# Mutations in an antibody Fv modelled against a Gordonia monooxygenase

The target is an antibiotic biosynthesis monooxygenase from Gordonia, and the sequence used may represent only one domain of it.

Target sequence: MDPAGAAGGGGVWHLCRRARRIAGSVAAMQIVNLRFYVKPELADEFPAAIADLVQATRAEPGNLWYLWSRSIDDPNEFIVVEGYTDEGFAAHAQSAHFQAGGATIAPFLAKTPDIIVRQVEGDGWEPLSVLAVD

The site is largely helical, with strand residues alongside, and presents a mixture of aromatic, small and polar side chains. The binder is an antibody Fv, numbered sequentially along each chain.

Starting design: VH: DVKLQESGGGSVKLGGSLKLSCVVSGFSVSDYDLSWVRQTPEKRLELVAVIFTEGNIIYYPDNVKGRFTISRDNAENTLYLQMSSLKSEDTALYYCARNGEGSTGMEYWGQGTSVTVSS VL: DIQLTQSPASLAVSLGQRATISCRASQSVTYGEVTLLHWYQHKPGQPPKLLIKYASELQSGVPARFSGSGSGTDFTLNIHPVEEEDTATYYCQHSFFLPSTFGGGTKLEIK

Backbone model:
Amino acid sequence: MDPAGAAGGGGVWHLCRRARRIAGSVAAMQIVNLRFYVKPELADEFPAAIADLVQATRAEPGNLWYLWSRSIDDPNEFIVVEGYTDEGFAAHAQSAHFQAGGATIAPFLAKTPDIIVRQVEGDGWEPLSVLAVD
Amino acid sequence: DVKLQESGGGSVKLGGSLKLSCVVSGFSVSDYDLSWVRQTPEKRLELVAVIFTEGNIIYYPDNVKGRFTISRDNAENTLYLQMSSLKSEDTALYYCARNGEGSTGMEYWGQGTSVTVSS
Amino acid sequence: DIQLTQSPASLAVSLGQRATISCRASQSVTYGEVTLLHWYQHKPGQPPKLLIKYASELQSGVPARFSGSGSGTDFTLNIHPVEEEDTATYYCQHSFFLPSTFGGGTKLEIK
């Protein structure tokens, strides 16, 4: 599977040798949930340290959302929820900021992060109508 | 007709400096991620520096960080590696290489320029 | 750093037979469905040549007798049928997290 796109160092794409057009295809996306466990003495510095990674990831054409939060249950735990098109996920995994991100984040970690990656049908977030706000 | 041509290698004493050049043709030095990779006398291949088009992000492995500087000159279409505080373990054949899109495999390599560090 | 261990260090294969080269990573180099492992051929007197990217995708201009497989931590390069011009050292390389690293190499000889 070849990523599509032309963002500079942000992605690599390849076209498959032969692609057939599939009418009626359901939209698909890659969803990533990551939990980072940061050393207590470094937790307050962590948001500033990753600011460039966050900005670069959000600038990717195939990034659908990239939302970082600090856990209310554990102030040393940071959670990111991410969404990508299929091509965008391939481009993200090959980007300079992703490759460098490990070195940026690793010194902060108290233990190995946890991750869920799933390809799902759908095209993004929807309003929760029972809690609608005007 | 993508081509990369290294130069600037030679013999240098411990603690010395050298500046390697890689003149490229067939593409602009600003359009692709570019790397310096060295082959040691033991035939190991090691990344020594990479410069990404994305935000001019630069990376150095720990064993050269602070001693080597990668840079590029768009007007001369040339990639550089400034080496200082050279050590015997820096003796190697130095290649410049052009990464594929997204900084994946190194699709094109130069012929290499030899660096020998002697006491 | 992610270490790549290649085996065997060298092998001799008869013309027309199959050469199988293994690469094992100390940590997974597969992220979701994307595998960031690549293979190079290094012939004496020439620069390295990219053969396979993303574990299994042949680089343009590389003969179909080269193939790659694997995911996660275990990878294989196959050459079948082996031809005389395949005498070279073969390296795997990952481009997952920096620094990218190379395997120690596997020297292939045609006997």

All structures and outcomes here are computed rather than measured, with each effect inferred by comparing predicted interfaces. Each round mutates the best design so far, called the reference, and is judged against it.

## Round 1: heavy-chain E54D and S103Q

Heavy-chain E54D in CDR-H2, paired with S103Q in CDR-H3, comes out behind in the prediction. The original glutamate lies against target A96 and H97, hydrogen-bonding to the backbone of the former and to the latter. Aspartate keeps the charge but makes no lasting contact, perhaps because it is a methylene shorter. The new glutamine packs against target Q94 and Q99, yet the binder shifts and loses packing elsewhere, including light-chain V34 against target F89.

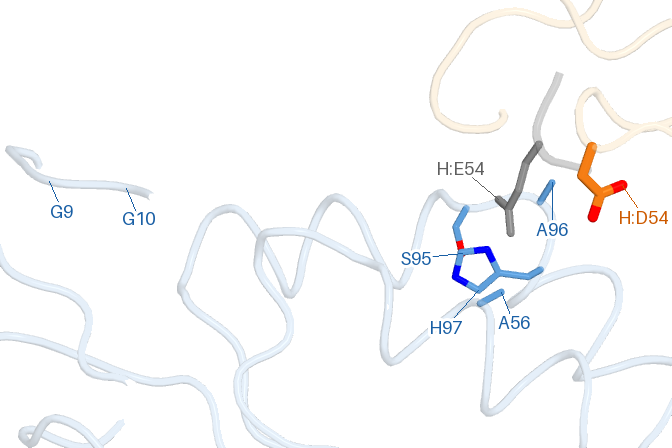
Heavy-chain E54D near target A96 and H97, with the old side chain in gray, the new one in orange and target residues in blue. These views use one predicted model apiece and draw its polar contacts as dashes; the discussion ignores those that don't recur across predictions.

## Round 2: heavy-chain T104V and light-chain Y31W

With heavy-chain T104V and light-chain Y31W, the design is about as likely to bind as the reference, by the model, and neither mutation is kept. In CDR-L1, the tyrosine rests against a hydrophobic patch formed by target F89, F98 and I115. Tryptophan preserves these contacts, reaches target A93 and hydrogen-bonds to the F89 backbone, while the valine in CDR-H3 packs against target Q94. The binder shifts, however, and light-chain V34 leaves target F89 and A93, so gains and losses may cancel.

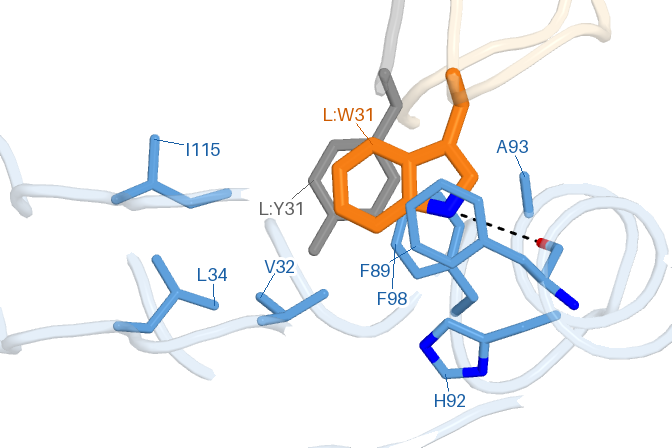
Light-chain Y31W among target F89, A93, F98 and I115.

## Round 3: heavy-chain E101H and G102Y

Together, heavy-chain E101H and G102Y are predicted to destabilize the complex severely. Both original CDR-H3 residues only graze target Q94, and the variant cannot be placed reliably. Bulky rings may crowd the loop, but such marginal contacts do not explain so large a loss.

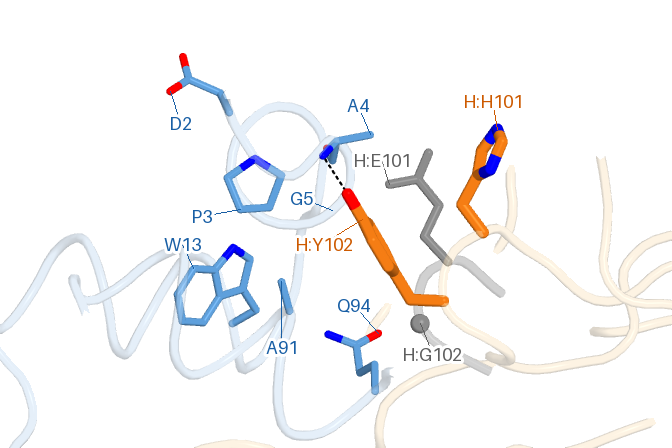
Heavy-chain E101H and G102Y with target W13, A91 and Q94.

## Round 4: light-chain Y31V

On its own, light-chain Y31V leaves the design less likely to bind, by the model. The Fv adopts a different pose, in which valine touches target Q30, D86 and F89 but neither F98 nor I115. Hydrophobicity alone thus seems insufficient: spanning the patch probably takes a large ring such as tyrosine or tryptophan.

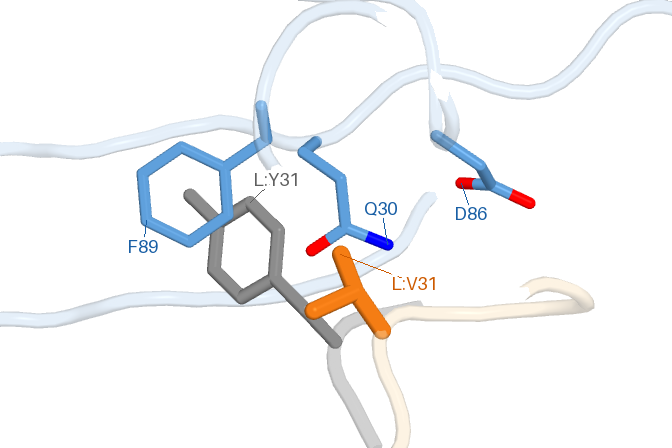
Light-chain Y31V near target Q30, D86 and F89, with the old binder superimposed on the new pose.

## Round 5: light-chain Y31K and L98S

The combination of light-chain Y31K and L98S falls far behind in the prediction, and no dependable pose emerges. Lysine puts a charge where the ring met the hydrophobic patch. In CDR-L3, the leucine packs against target Q99 and A100 and forms a backbone-to-backbone hydrogen bond with Q99. Serine could retain that bond but offers little packing surface. Either change could be responsible.

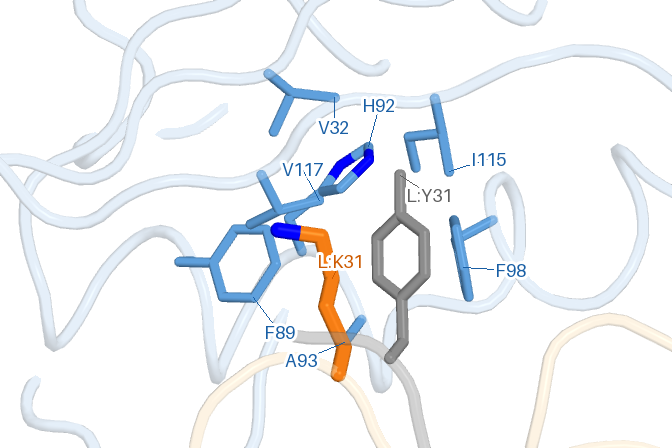
Light-chain Y31K near target F89, F98 and I115, with the variant superimposed on the reference pose.

## Round 6: heavy-chain E54G and G100L

Heavy-chain E54G with G100L makes binding much less likely, by the model, and the Fv finds no convincing position. Glycine removes the side chain that bonded to target A96 and H97. The CDR-H3 glycine has no stable target contact, although replacing it with leucine could distort the loop, so the loss cannot be assigned to one mutation.

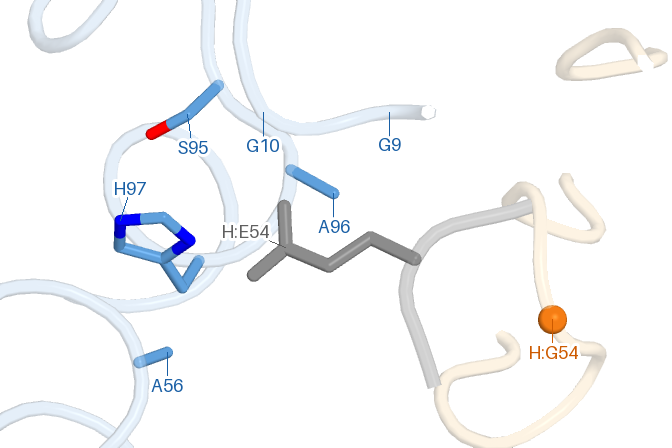
Heavy-chain E54G near target A96 and H97, with the variant overlaid on the reference pose.

## Round 7: heavy-chain G102K and light-chain E33P

Heavy-chain G102K and light-chain E33P are jointly predicted to stabilize the complex, and both enter the reference. In CDR-L1, the glutamate only brushes target Q30, F89 and Q119, whereas proline packs against Q30 and F89. An uncharged ring plausibly suits this aromatic neighbourhood better. The lysine, like the glycine before it, scarcely meets target Q94, but nearby heavy-chain T104 now hydrogen-bonds to Q94 through both backbone and side chain. Either loop could account for the gain.

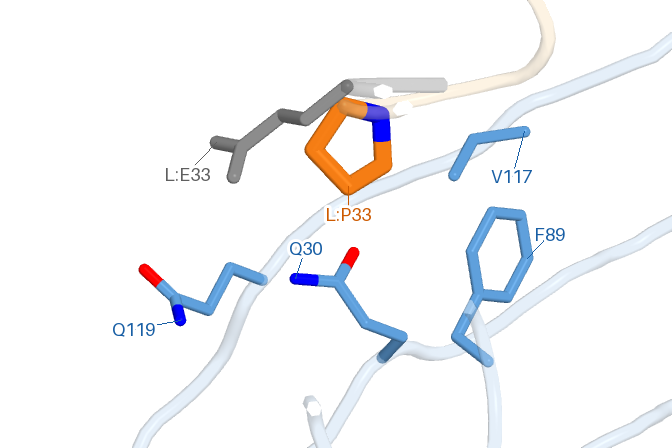
Light-chain E33P beside target Q30, F89, V117 and Q119.

## Round 8: heavy-chain E54Y and light-chain Y54E

The variant carrying heavy-chain E54Y and light-chain Y54E comes out behind in the prediction. The heavy-chain tyrosine makes no persistent target contact, suggesting that size cannot substitute for a well-placed carboxylate. In CDR-L2, glutamate keeps the hydrogen bond to target Q94 but loses the packing the ring supplied. Heavy-chain S103 gains a hydrogen bond to Q94, while the backbone bond between light-chain L98 and target Q99 disappears.

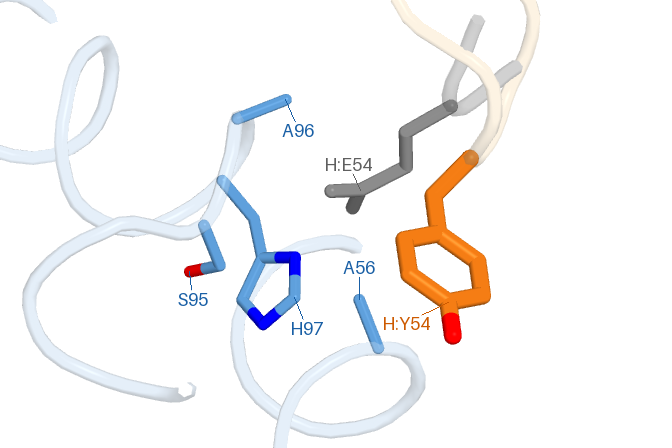
Heavy-chain E54Y near target S95, A96 and H97.

## Round 9: heavy-chain S103Q and light-chain V34D

A large destabilization is predicted for heavy-chain S103Q with light-chain V34D. The CDR-L1 valine packs against target F89 and A90, but aspartate retains only A90 and brings a charge to a nonpolar surface. Glutamine again reaches target Q94 and Q99, and CDR-L3 gains backbone hydrogen bonds to Q99, yet heavy-chain T104 loses its hold on Q94. Both designs containing S103Q fare poorly, although it is never tested alone.

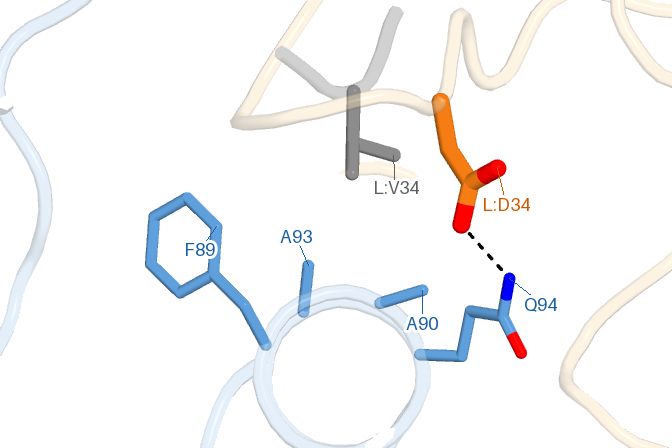
Light-chain V34D facing target F89, A90, A93 and Q94.

## Round 10: light-chain P33Y and A55G

Light-chain P33Y and A55G come out ahead in the prediction and are both carried forward. Tyrosine preserves proline's packing against target Q30 and F89 and adds a hydrogen bond to the backbone of target D86, a natural role for a ring tipped with a hydroxyl. Position 55 in CDR-L2 has no regular target contact before or after. The tyrosine is therefore the likelier contributor, though an indirect effect of glycine remains possible.

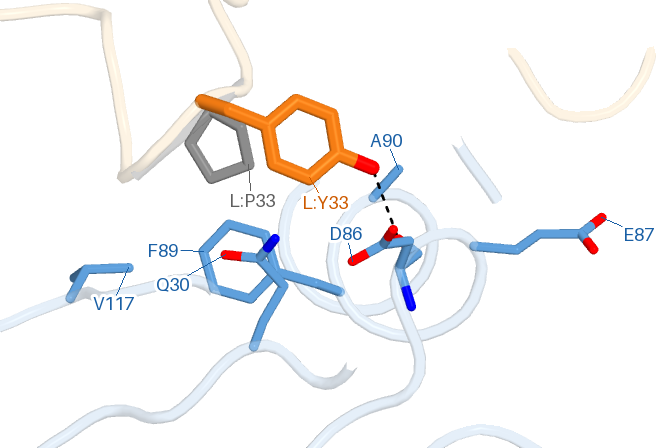
Light-chain P33Y with target Q30, D86 and F89.

## Round 11: light-chain F96L

The single mutation light-chain F96L makes the design more likely to bind, by the model, and joins the reference. Both side chains pack against target F98 from CDR-L3, and light-chain V34 now reaches target A93 as well. The smaller leucine may let the neighbouring loops settle more closely while preserving the hydrophobic contact.

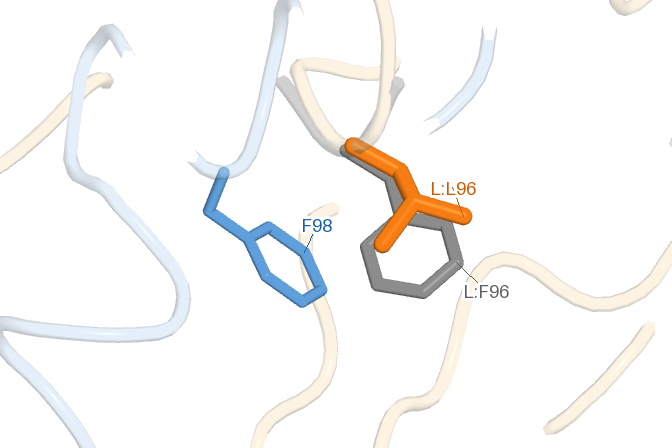
Light-chain F96L beside target F98.

## Round 12: heavy-chain G55N

Heavy-chain G55N leaves predicted stability essentially unchanged and is not retained. Neither residue engages the target consistently, so this CDR-H2 position appears to tolerate an amide without profiting from it.

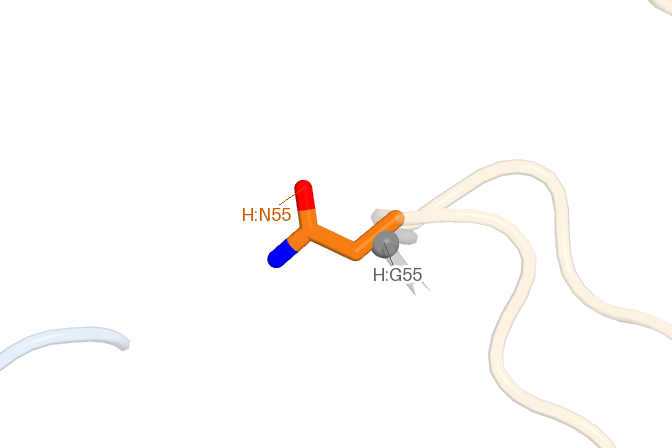
Heavy-chain G55N, with no target residue close enough to be drawn.

## Round 13: light-chain Y31N and G32S

Light-chain Y31N with G32S is far less likely to bind, by the model, and yields no trustworthy pose. The small, polar asparagine is probably a poor replacement for the ring against target F89, F98 and I115, in keeping with the valine and lysine variants. The adjacent glycine only skims target F89 and V117, but serine might also restrict the shape of CDR-L1.

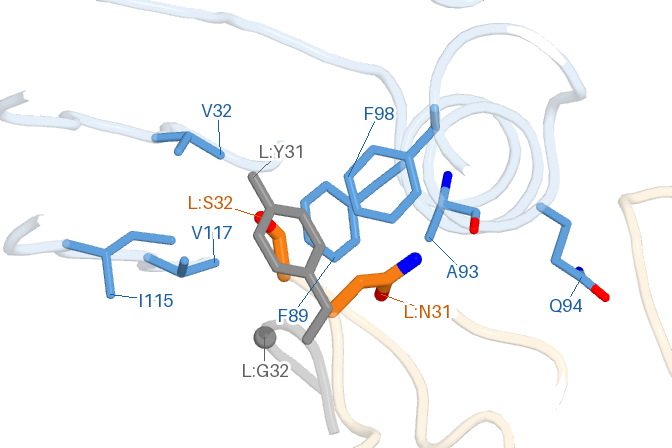
Light-chain Y31N and G32S near target F89, F98, I115 and V117, with the variant superimposed on the reference pose.

## Round 14: heavy-chain S28T and G55N

Heavy-chain S28T, in CDR-H1, together with G55N comes out level with the reference in the prediction, and neither is adopted. Both positions lack sustained target contact before and after mutation, which fits the absence of an effect.

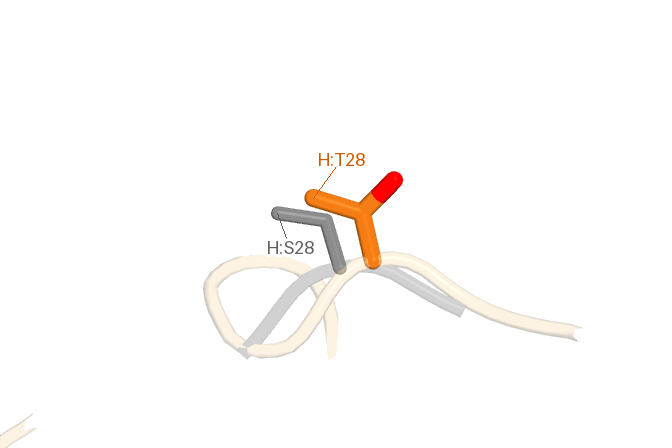
Heavy-chain S28T, with no target residue near enough to be shown.

## The final design and what the target favors

The best design is the one from round 11, carrying heavy-chain G102K and light-chain E33Y, A55G and F96L relative to the start. It comes out far ahead of the starting design in the prediction, and its interface is modelled with confidence.

Final design: VH: DVKLQESGGGSVKLGGSLKLSCVVSGFSVSDYDLSWVRQTPEKRLELVAVIFTEGNIIYYPDNVKGRFTISRDNAENTLYLQMSSLKSEDTALYYCARNGEKSTGMEYWGQGTSVTVSS VL: DIQLTQSPASLAVSLGQRATISCRASQSVTYGYVTLLHWYQHKPGQPPKLLIKYGSELQSGVPARFSGSGSGTDFTLNIHPVEEEDTATYYCQHSLFLPSTFGGGTKLEIK

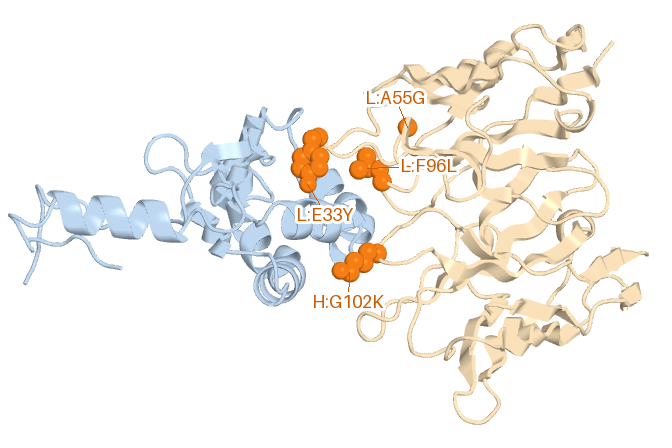
The final complex, with the target in pale blue, the binder in pale orange and side chains that differ from the start as orange spheres.

The predictions favor hydrophobic cover from the light chain over target F89, F98 and I115. This means a large aromatic at light-chain 31, a nonpolar residue such as valine at 34, and leucine in preference to phenylalanine at 96. At light-chain 33, tyrosine appears well suited to combining packing with a bond to the target D86 backbone.

Polar contacts complete the modelled interface. Heavy-chain E54 engages target A96 and H97, heavy-chain T104 and light-chain Y54 hydrogen-bond to target Q94, and light-chain L98 pairs with the backbone of target Q99 while packing against Q99 and A100.

The predictions disfavor small or charged residues at light-chain 31, a charge at light-chain 34, replacement of heavy-chain E54, and bulky substitutions across heavy-chain 100 to 103 other than the retained lysine. Of these warnings, only that against valine at light-chain 31 rests on an isolated mutation. The changes tried at heavy-chain 28 and 55, which make no lasting target contact, offer no predicted benefit.